Redesigning a nanobody against a Flavobacterium nucleotidyltransferase family protein

The target is a nucleotidyltransferase family protein from Flavobacterium sp.: MIFDNKKIKENLIALCIKHNVKFLFAFGSVIRDDFDENNSDIDLIVDINIENPIEKGEHLMQFWSELEQLFHKKVDLLSSNSIKNPILKQEIENSKKLIYAA

The starting nanobody, numbered sequentially along its chain, is: EVQLVESGGGLVQPGGSLRLSCAASGRTVSGDVLGWFRQAPGQEREFVALINWSGRRADYSDSAKGRFTISRDNAKNTVYLQMNSLKPEDTGVYFCAAYNASYSNRIYWGQGTQVTVSS

Here is the predicted structure of the unmutated complex.
């Protein structure tokens, strides 16, 4: 997996600390064998431990763009609280992989 | 440097709809994360909606979910906020924001557009 690369992992940890990330999970093709290095997006779910609404929004915005720069790929970043579709939520819970925990 | 200009604000009755636009100039924002924030009188500015550079994923505040839709048109260098079922608590100045770590270490902000929801 892309997350097992030592350089990427070290930089990812640094970004998570910078943005006060509590949990980061991966799901979708990035955690499966069918990940296409050229065409696949990286699907991530984040929980940022920030209560202030402006500060949280700014951190999400910056983290999202910085992740895309780190991976040189499209990143689909979701907040853990933004998923309302119960079928999608269940599929993610069944397959997600923990990438970072504070 | 990017410049952001919001438009589409105005006075609307509760239950009404508005569509905000934010036109970017100075550079393309097709690679940026774009967003809408708002500031009510006497309150801190708060997150409303974010959209990634492809436009395929959006994240919303709890107050915006189900009522607001962010979208982007990269050919027009523009981001939109469709606001439906407006409530008096949605009153405030709405700001467009852009960020791309490849270009800058700061978020760029527009000057804002006023939205007033009142009978």
């Amino acid at each position: 997996m892309i997350f097992d690369n030592k350089k990427i992992k070290e930089n990812l940890i640094a970004l998570c600390i910078k943005h006060n990330v509590k949990f980061l999970f991966a799901f979708g093709s990035v955690i499966r064998d069918d990940f296409d290095e050229n065409n696949s997006d990286i699907d991530l779910i984040v929980d940022i431990n920030i209560e202030n609404p402006i500060e949280k929004g700014e951190h999400l915005m910056q983290f999202w763009s910085e992740l895309e720069q780190l991976f040189h790929k499209k990143v689909d970043l979701l907040s853990s609280n933004s998923i309302k579709n119960p079928i999608l939520k269940q599929e993610i819970e069944n397959s997600k992989k923990l990438i970072y925990a504070a | 440097e990017v410049q952001l200009v919001e438009s589409g604000g105005g006075l609307v009755q509760p239950g009404g709809s508005l569509r905000l636009s934010c036109a970017a100039s100075g550079r393309t924002v097709s690679g940026d994360v774009l967003g809408w924030f708002r500031q009510a009188p006497g309150q801190e500015r708060e997150f409303v909606a974010l959209i990634n550079w492809s436009g395929r994923r959006a994240d919303y505040s709890d107050s915006a979910k189900g009522r607001f839709t962010i979208s982007r048109d990269n050919a027009k260098n523009t981001v939109y906020l469709q606001m439906n079922s407006l409530k008096p608590e949605d009153t405030g100045v709405y700001f467009c924001a852009a960020y791309n770590a490849s270009y800058s270490n700061r978020i760029y902000w527009g000057q804002g557009t006023q939205v007033t929801v009142s009978s």

All structures and effects on binding described here are computer predictions, not measurements.

Round 1. A101T, in CDR3, leaves predicted affinity essentially unchanged. Ala101 packs against the target's Ser65 and Glu66 and hydrogen bonds to Ser65 through its backbone. Threonine keeps that bond, which needs no particular side chain, and trades packing on Ser65 for packing on Gln69. The starting design remains the current lead.

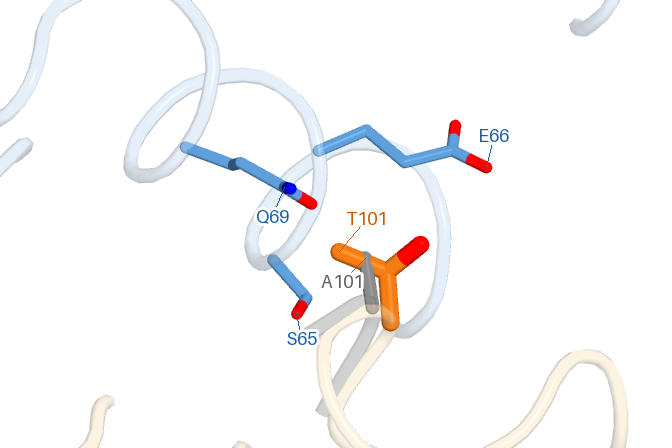
A101T beside target Ser65, Glu66 and Gln69, with the old side chain in gray, the new one in orange and target residues in blue. Only one of the repeated predictions is pictured each time, with dashes for its possible hydrogen bonds; the text goes by what most predictions agree on, which may be fewer bonds.

Round 2. A98L+Y99F, both in CDR3, is computed to be about neutral and is not kept. Position 98 only grazes target Met61 as either alanine or leucine. Phe99 covers target Met61, Gln62 and Ser65 just as Tyr99 does, which suggests that the tyrosine hydroxyl is dispensable, although the paired replacement may mask small effects.

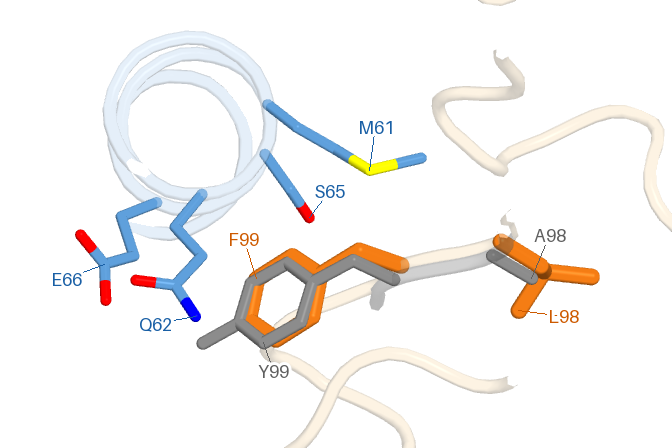
A98L+Y99F with target Met61, Gln62, Ser65 and Glu66.

Round 3. With S102Q in CDR3, predicted affinity holds steady. Ser102 hydrogen bonds to target Gln69, whereas the longer glutamine makes only marginal contact with it. Losing the bond has no clear cost, but nothing is gained, so serine stays.

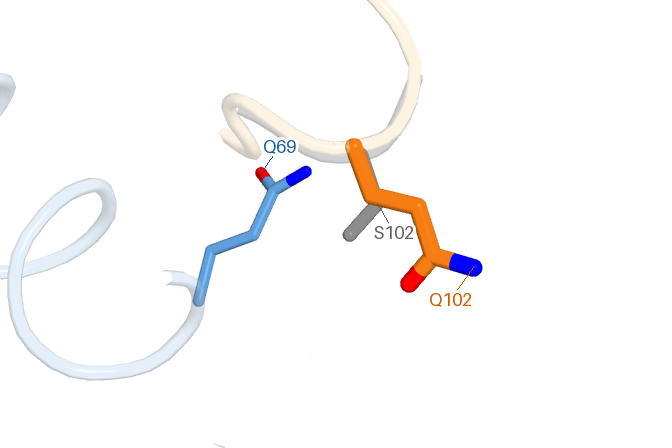
S102Q with target Gln69.

Round 4. S102R gives a predicted binder on a par with the current lead. Arginine also gives up the hydrogen bond to target Gln69, and its charge finds no partner. Taken with the glutamine result, this suggests a tolerant position at the edge of the interface. Ser102 is retained.

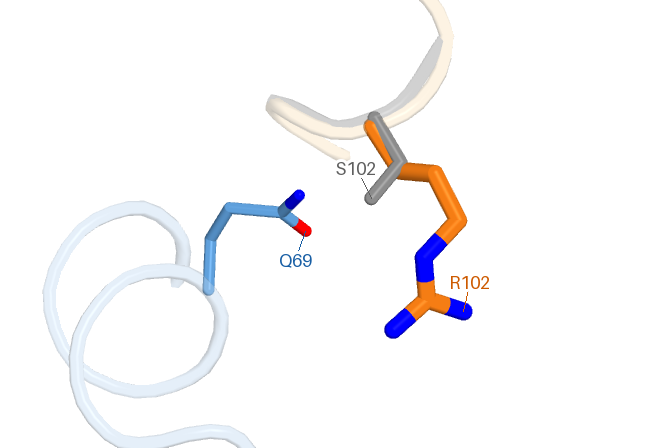
S102R with target Gln69.

Round 5. N52E, in CDR2, is computed to be unfavorable and is dropped. The binder's Asn52 packs on target Trp64 and hydrogen bonds to Asp76 and the backbone of Val75. With glutamate, the complex cannot be modelled reliably, so there are no new contacts to interpret. Plausibly, a longer, negative side chain is unwelcome so close to the target's acidic Asp76 and Glu68.

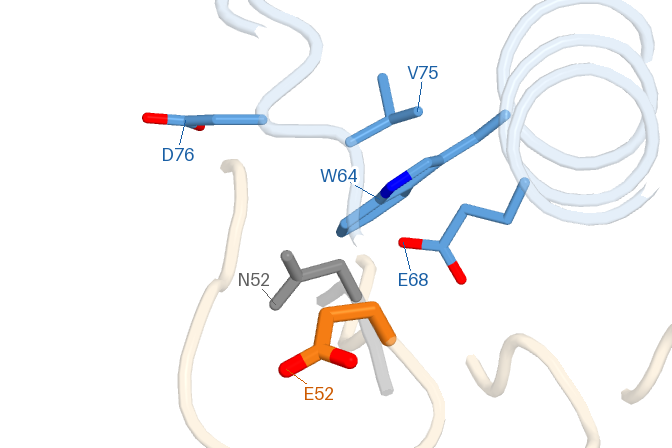
N52E with target Trp64, Glu68, Val75 and Asp76.

Round 6. A58G, also in CDR2, raises predicted affinity and becomes the current lead. Neither residue has a stable contact with the target, but the neighbors shift. Binder Leu50 now packs on target Trp64 while binder Arg57 leaves it, and binder Asn52 switches a hydrogen bond from Asp76 to Glu68. Glycine allows backbone angles that alanine disfavors, so it may help CDR2 settle against the surface.

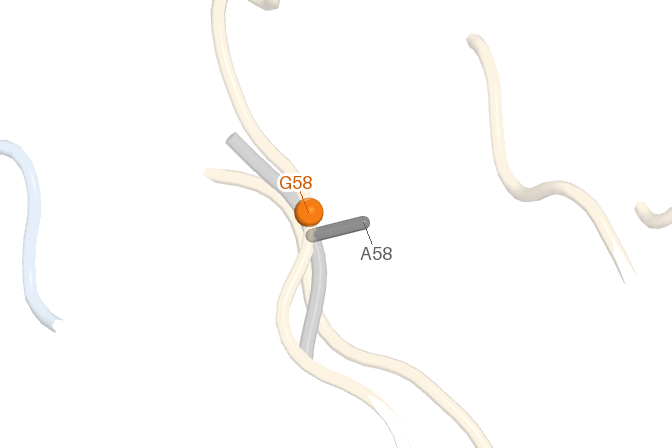
A58G, with no target residue close enough to be drawn.

Round 7. R57F makes a poorer predicted binder. In the current lead, Arg57 of CDR2 forms a salt bridge with target Asp43 and packs on Leu78. Phenylalanine packs on Leu78 and Asp76 but cannot pair with a charge. Binder Asn52 and Ser54 pick up hydrogen bonds to Asp76, yet a nonpolar ring seems a poor exchange for arginine in this acidic patch. The replacement is discarded.

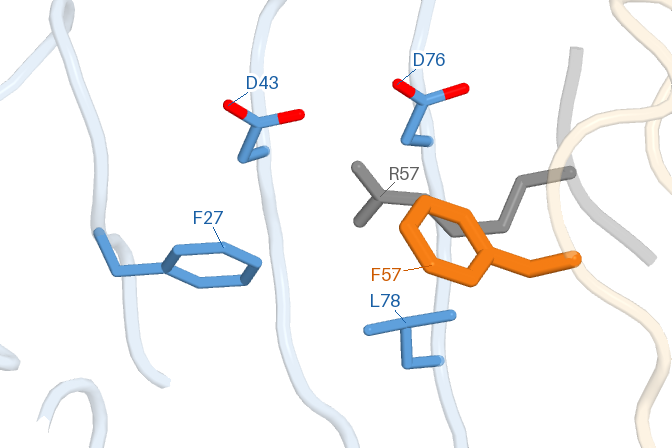
R57F with target Phe27, Asp43, Asp76 and Leu78.

Round 8. Predicted affinity falls with R57K, so arginine stays. Lysine keeps the positive charge but merely packs against target Asp76, losing both the Asp43 salt bridge and the Leu78 contact. Charge alone thus appears insufficient, and arginine's reach and broad, flat guanidinium group probably matter too.

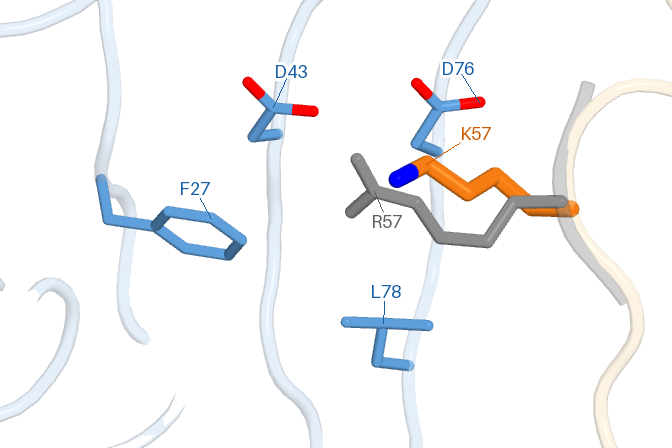
R57K with target Phe27, Asp43, Asp76 and Leu78.

Round 9. Y99Q, in CDR3, lowers predicted affinity and is set aside. Glutamine still packs on target Met61 and Gln62 but loses Ser65, and framework Phe37 loses its contact with Met61. A new backbone hydrogen bond from binder Asn105 to Gln62 does not appear to compensate. Since phenylalanine was tolerated earlier, the aromatic ring is probably what suits this stretch of target helix.

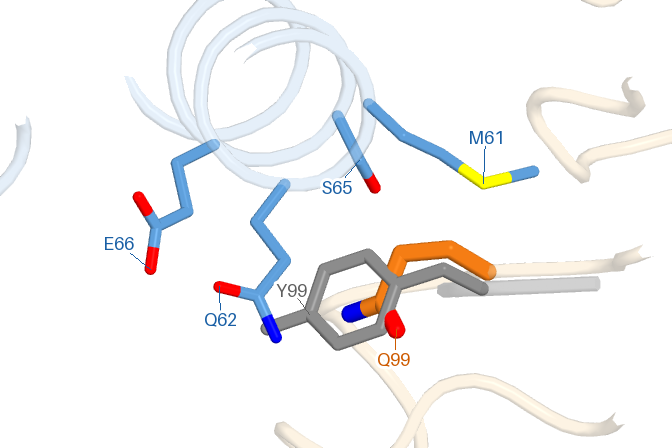
Y99Q with target Met61, Gln62, Ser65 and Glu66.

Round 10. N52V is computed to be unfavorable, and the current lead stands. Valine keeps the packing on target Trp64 but cannot make asparagine's hydrogen bonds to Glu68 and the Val75 backbone. Nearby, binder Leu50, Trp53 and Ser54 also lose packing contacts. With glutamate faring poorly too, the position seems to need a compact, neutral side chain that can donate hydrogen bonds.

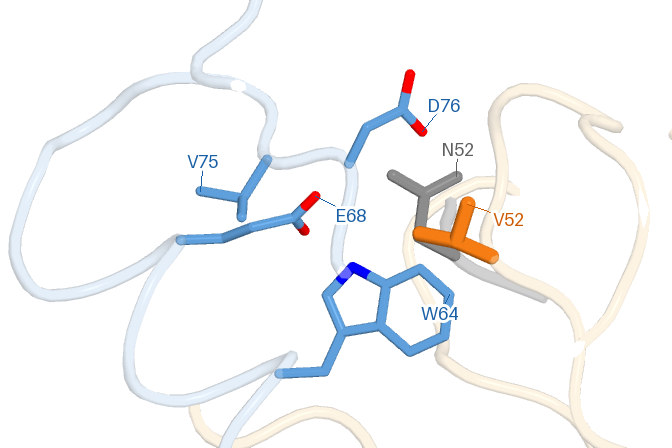
N52V with target Trp64, Glu68, Val75 and Asp76.

Round 11. R57I+A98V, spanning CDR2 and CDR3, yields a poorer predicted binder and is not adopted. Ile57 loses the salt bridge to target Asp43 and only brushes Leu78, while binder Arg56 loses its salt bridge to Asp41. Val98, like alanine, hardly meets target Met61. The replacements are not separated here, but the earlier losses at position 57 make isoleucine the likelier cause.

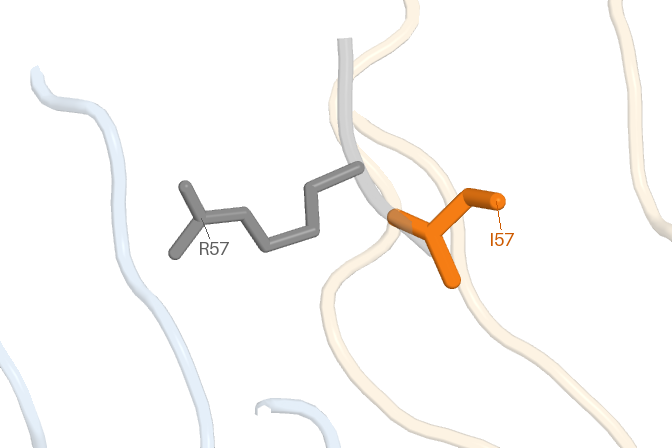
R57I, with the old binder laid onto the new pose and no target residue close enough to be drawn.

Round 12. With R57Q+I107R, predicted affinity falls sharply, and the pair is dropped. Gln57 has no lasting contact with the target. In CDR3, Ile107 packs on target Glu58, Met61 and Gln62, and arginine exchanges all of that for a salt bridge to Glu58. Either replacement could be responsible, and the drop may reflect the loss of packing in CDR3 on top of the lost Asp43 pairing in CDR2. A new salt bridge does not guarantee a better design.

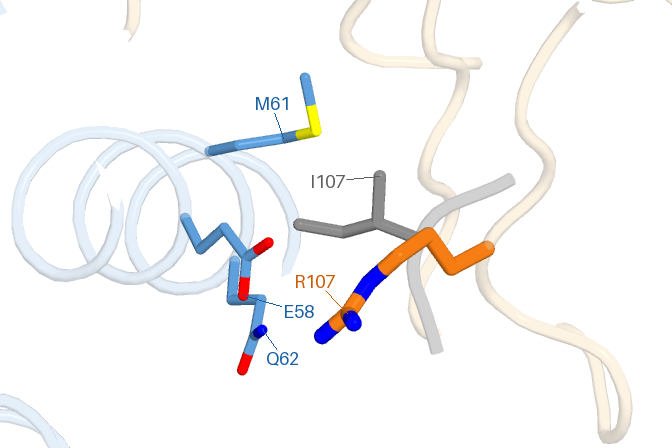
I107R with target Glu58, Met61 and Gln62.

Round 13. L34Y+A101T gives a better predicted binder, and both replacements enter the current lead. Position 34, in CDR1, only skims target Met61 before and after. Thr101 keeps the backbone hydrogen bond to Ser65 and the packing on Ser65, Glu66 and Gln69 that alanine has by this stage. A few contacts elsewhere are lost, so the contacts do not explain the gain. A101T alone was neutral on the starting design, but L34Y is never tested alone, and neither can be credited separately.

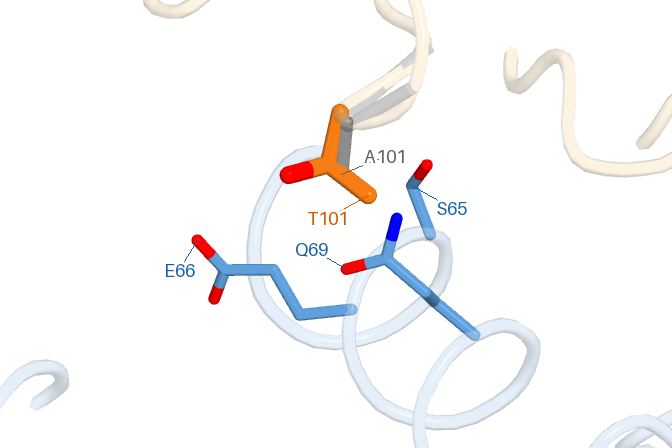
A101T with target Ser65, Glu66 and Gln69.

Round 14. N100Q, in CDR3, lowers predicted affinity and is not carried forward. Asn100 lightly touches target Ser65, and glutamine has no consistent contact. Next along the loop, Thr101 loses its packing on Ser65 and Ser102 its bond to Gln69, although hydrogen bonds appear elsewhere. Asparagine may matter more for the shape of CDR3 than for any direct contact.

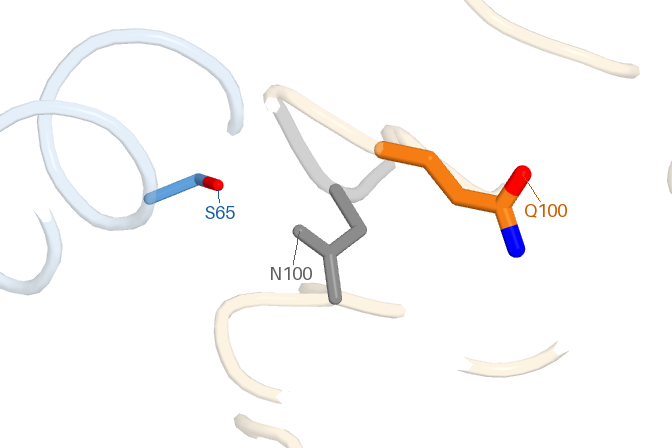
N100Q with target Ser65.

Round 15. W53Y, in CDR2, makes little difference to predicted affinity. Trp53 hydrogen bonds to target Glu68 and packs on Lys74, while tyrosine holds neither contact. These interactions apparently contribute little, but tyrosine offers no advantage and tryptophan stays.

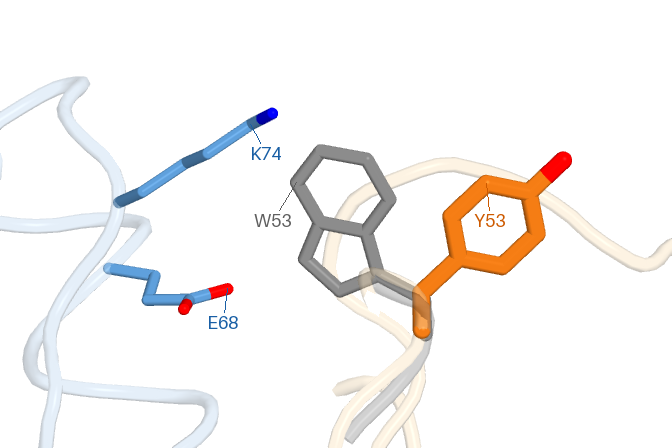
W53Y with target Glu68 and Lys74.

Round 16. The CDR1 replacement V33T is computed to be unfavorable. Val33 packs on target Met61, Trp64 and Ser65, whereas threonine keeps only Met61. The two side chains have nearly the same shape, but threonine has a hydroxyl in place of a methyl group, which probably suits this largely hydrophobic spot less well. Valine is kept.

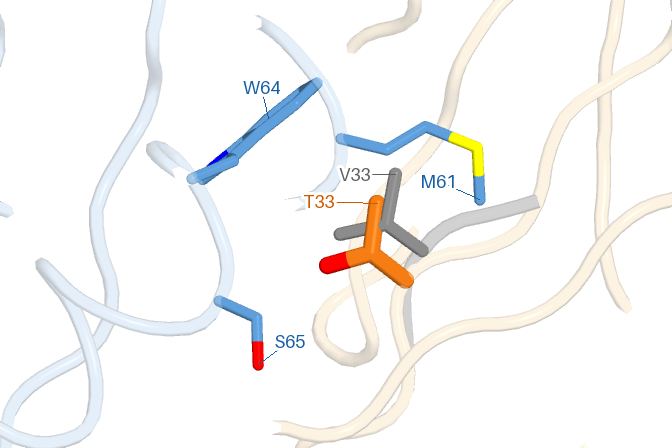
V33T with target Met61, Trp64 and Ser65.

Round 17. Predicted affinity rises with D59Y, in CDR2, and this design becomes the current lead. Asp59 offers just a hydrogen bond to target Ser79. Tyrosine packs among Val46, Leu60, Trp64, Leu77, Leu78 and Ser79, and hydrogen bonds to the backbone of Val46. The ring appears to fill a hydrophobic pocket between the target's helix and strands, with its hydroxyl finding a polar partner. Binder Phe47 also regains contact with Leu60, and binder Asn52 its bond to the Val75 backbone.

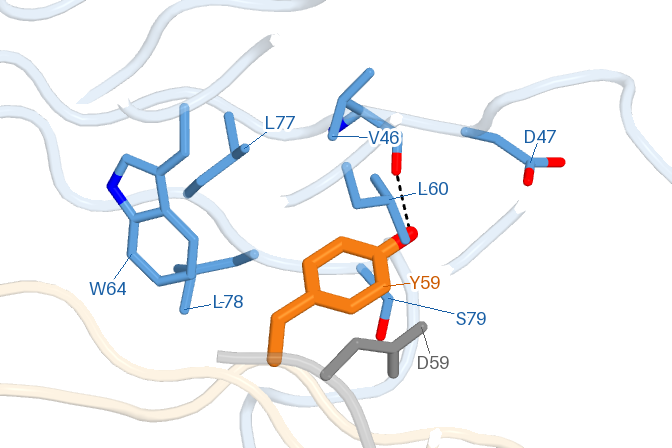
D59Y with target Val46, Asp47, Leu60, Trp64, Leu77, Leu78 and Ser79.

Round 18. Y59D+N100H is a poorer predicted binder, so the current lead is unchanged. The restored Asp59 hydrogen bonds to target Ser79 and Ser82 and packs on Leu78 and Ser79, but gives up Val46, Leu60, Trp64 and Leu77. His100, like asparagine, scarcely reaches target Ser65. Histidine's own effect is unknown, but the result agrees with the previous round, suggesting that surface hydrogen bonds cannot stand in for a filled pocket.

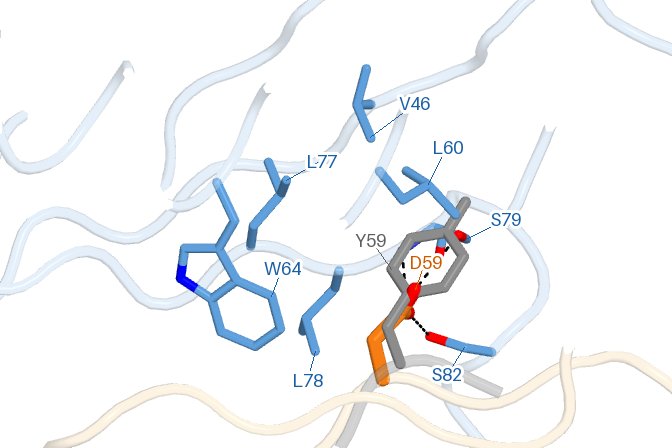
Y59D with target Val46, Leu60, Trp64, Leu77, Leu78, Ser79 and Ser82.

Round 19. G31R, in CDR1, is computed to be roughly neutral and is not kept. Gly31 makes glancing contact with target Ser65 and Glu68. Arginine forms no steady interaction even though the acidic Glu68 is nearby, so placing opposite charges in the same neighborhood seems not to be enough.

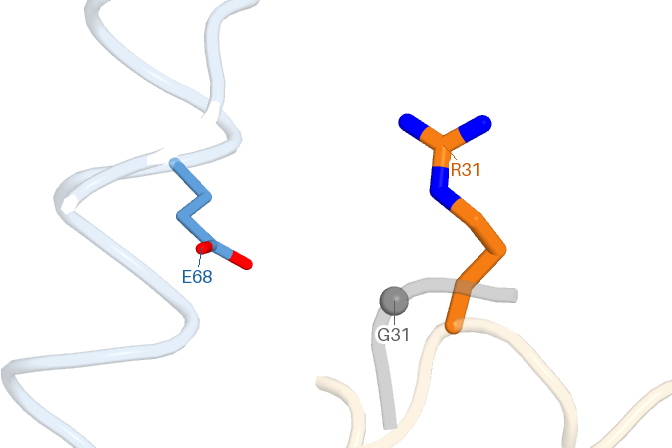
G31R with target Glu68.

The best design overall comes from round 17 and carries L34Y+A58G+D59Y+A101T. It is a far better predicted binder than the starting nanobody, and its interface is modelled with confidence. Its sequence is: EVQLVESGGGLVQPGGSLRLSCAASGRTVSGDVYGWFRQAPGQEREFVALINWSGRRGYYSDSAKGRFTISRDNAKNTVYLQMNSLKPEDTGVYFCAAYNTSYSNRIYWGQGTQVTVSS

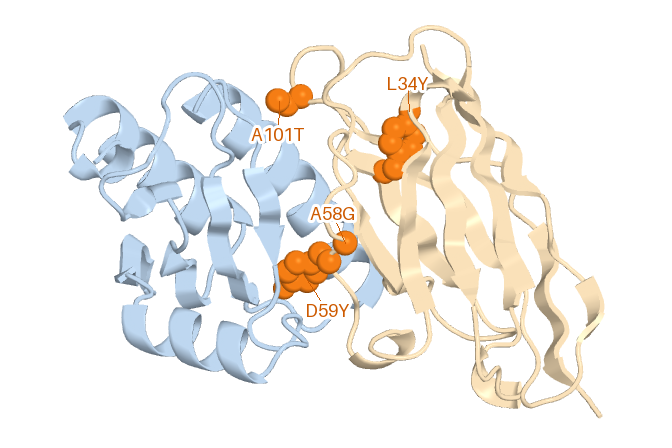
The final complex, with the target in pale blue, the binder in pale orange and side chains that differ from the start as orange spheres.

The predictions favor a binder that covers the hydrophobic face of the target helix around Ile54, Leu60, Met61 and Trp64. Nonpolar Val33 and an aromatic ring at binder position 99 serve here, alongside Leu50, Ile107 and the framework residues Phe37, Phe47 and Trp109. Tyrosine at binder position 59 extends this packing into the pocket beside target Val46 and Leu77, and glycine is preferred to alanine just before it.

Along the target's acidic edge, the predictions favor a small, neutral hydrogen bond donor at binder position 52 and arginine at 57. Binder Arg56 forms the salt bridges to Asp41, Asp43 and Asp76 in the final model, where Arg57 only packs on Leu78. Every replacement of Arg57 was tried on an earlier lead, so its advantage in the final design is inferred. Tyr34 and Thr101 are supported only as a pair, and Asn100 is preferred to glutamine.

Binder positions 31, 53 and 102 tolerate the replacements tried but gain nothing from them. The predictions argue against negative charge or a purely nonpolar side chain at 52, against substituting even lysine for Arg57, and against trading hydrophobic packing for polar or charged groups at 33, 59, 99 and possibly 107.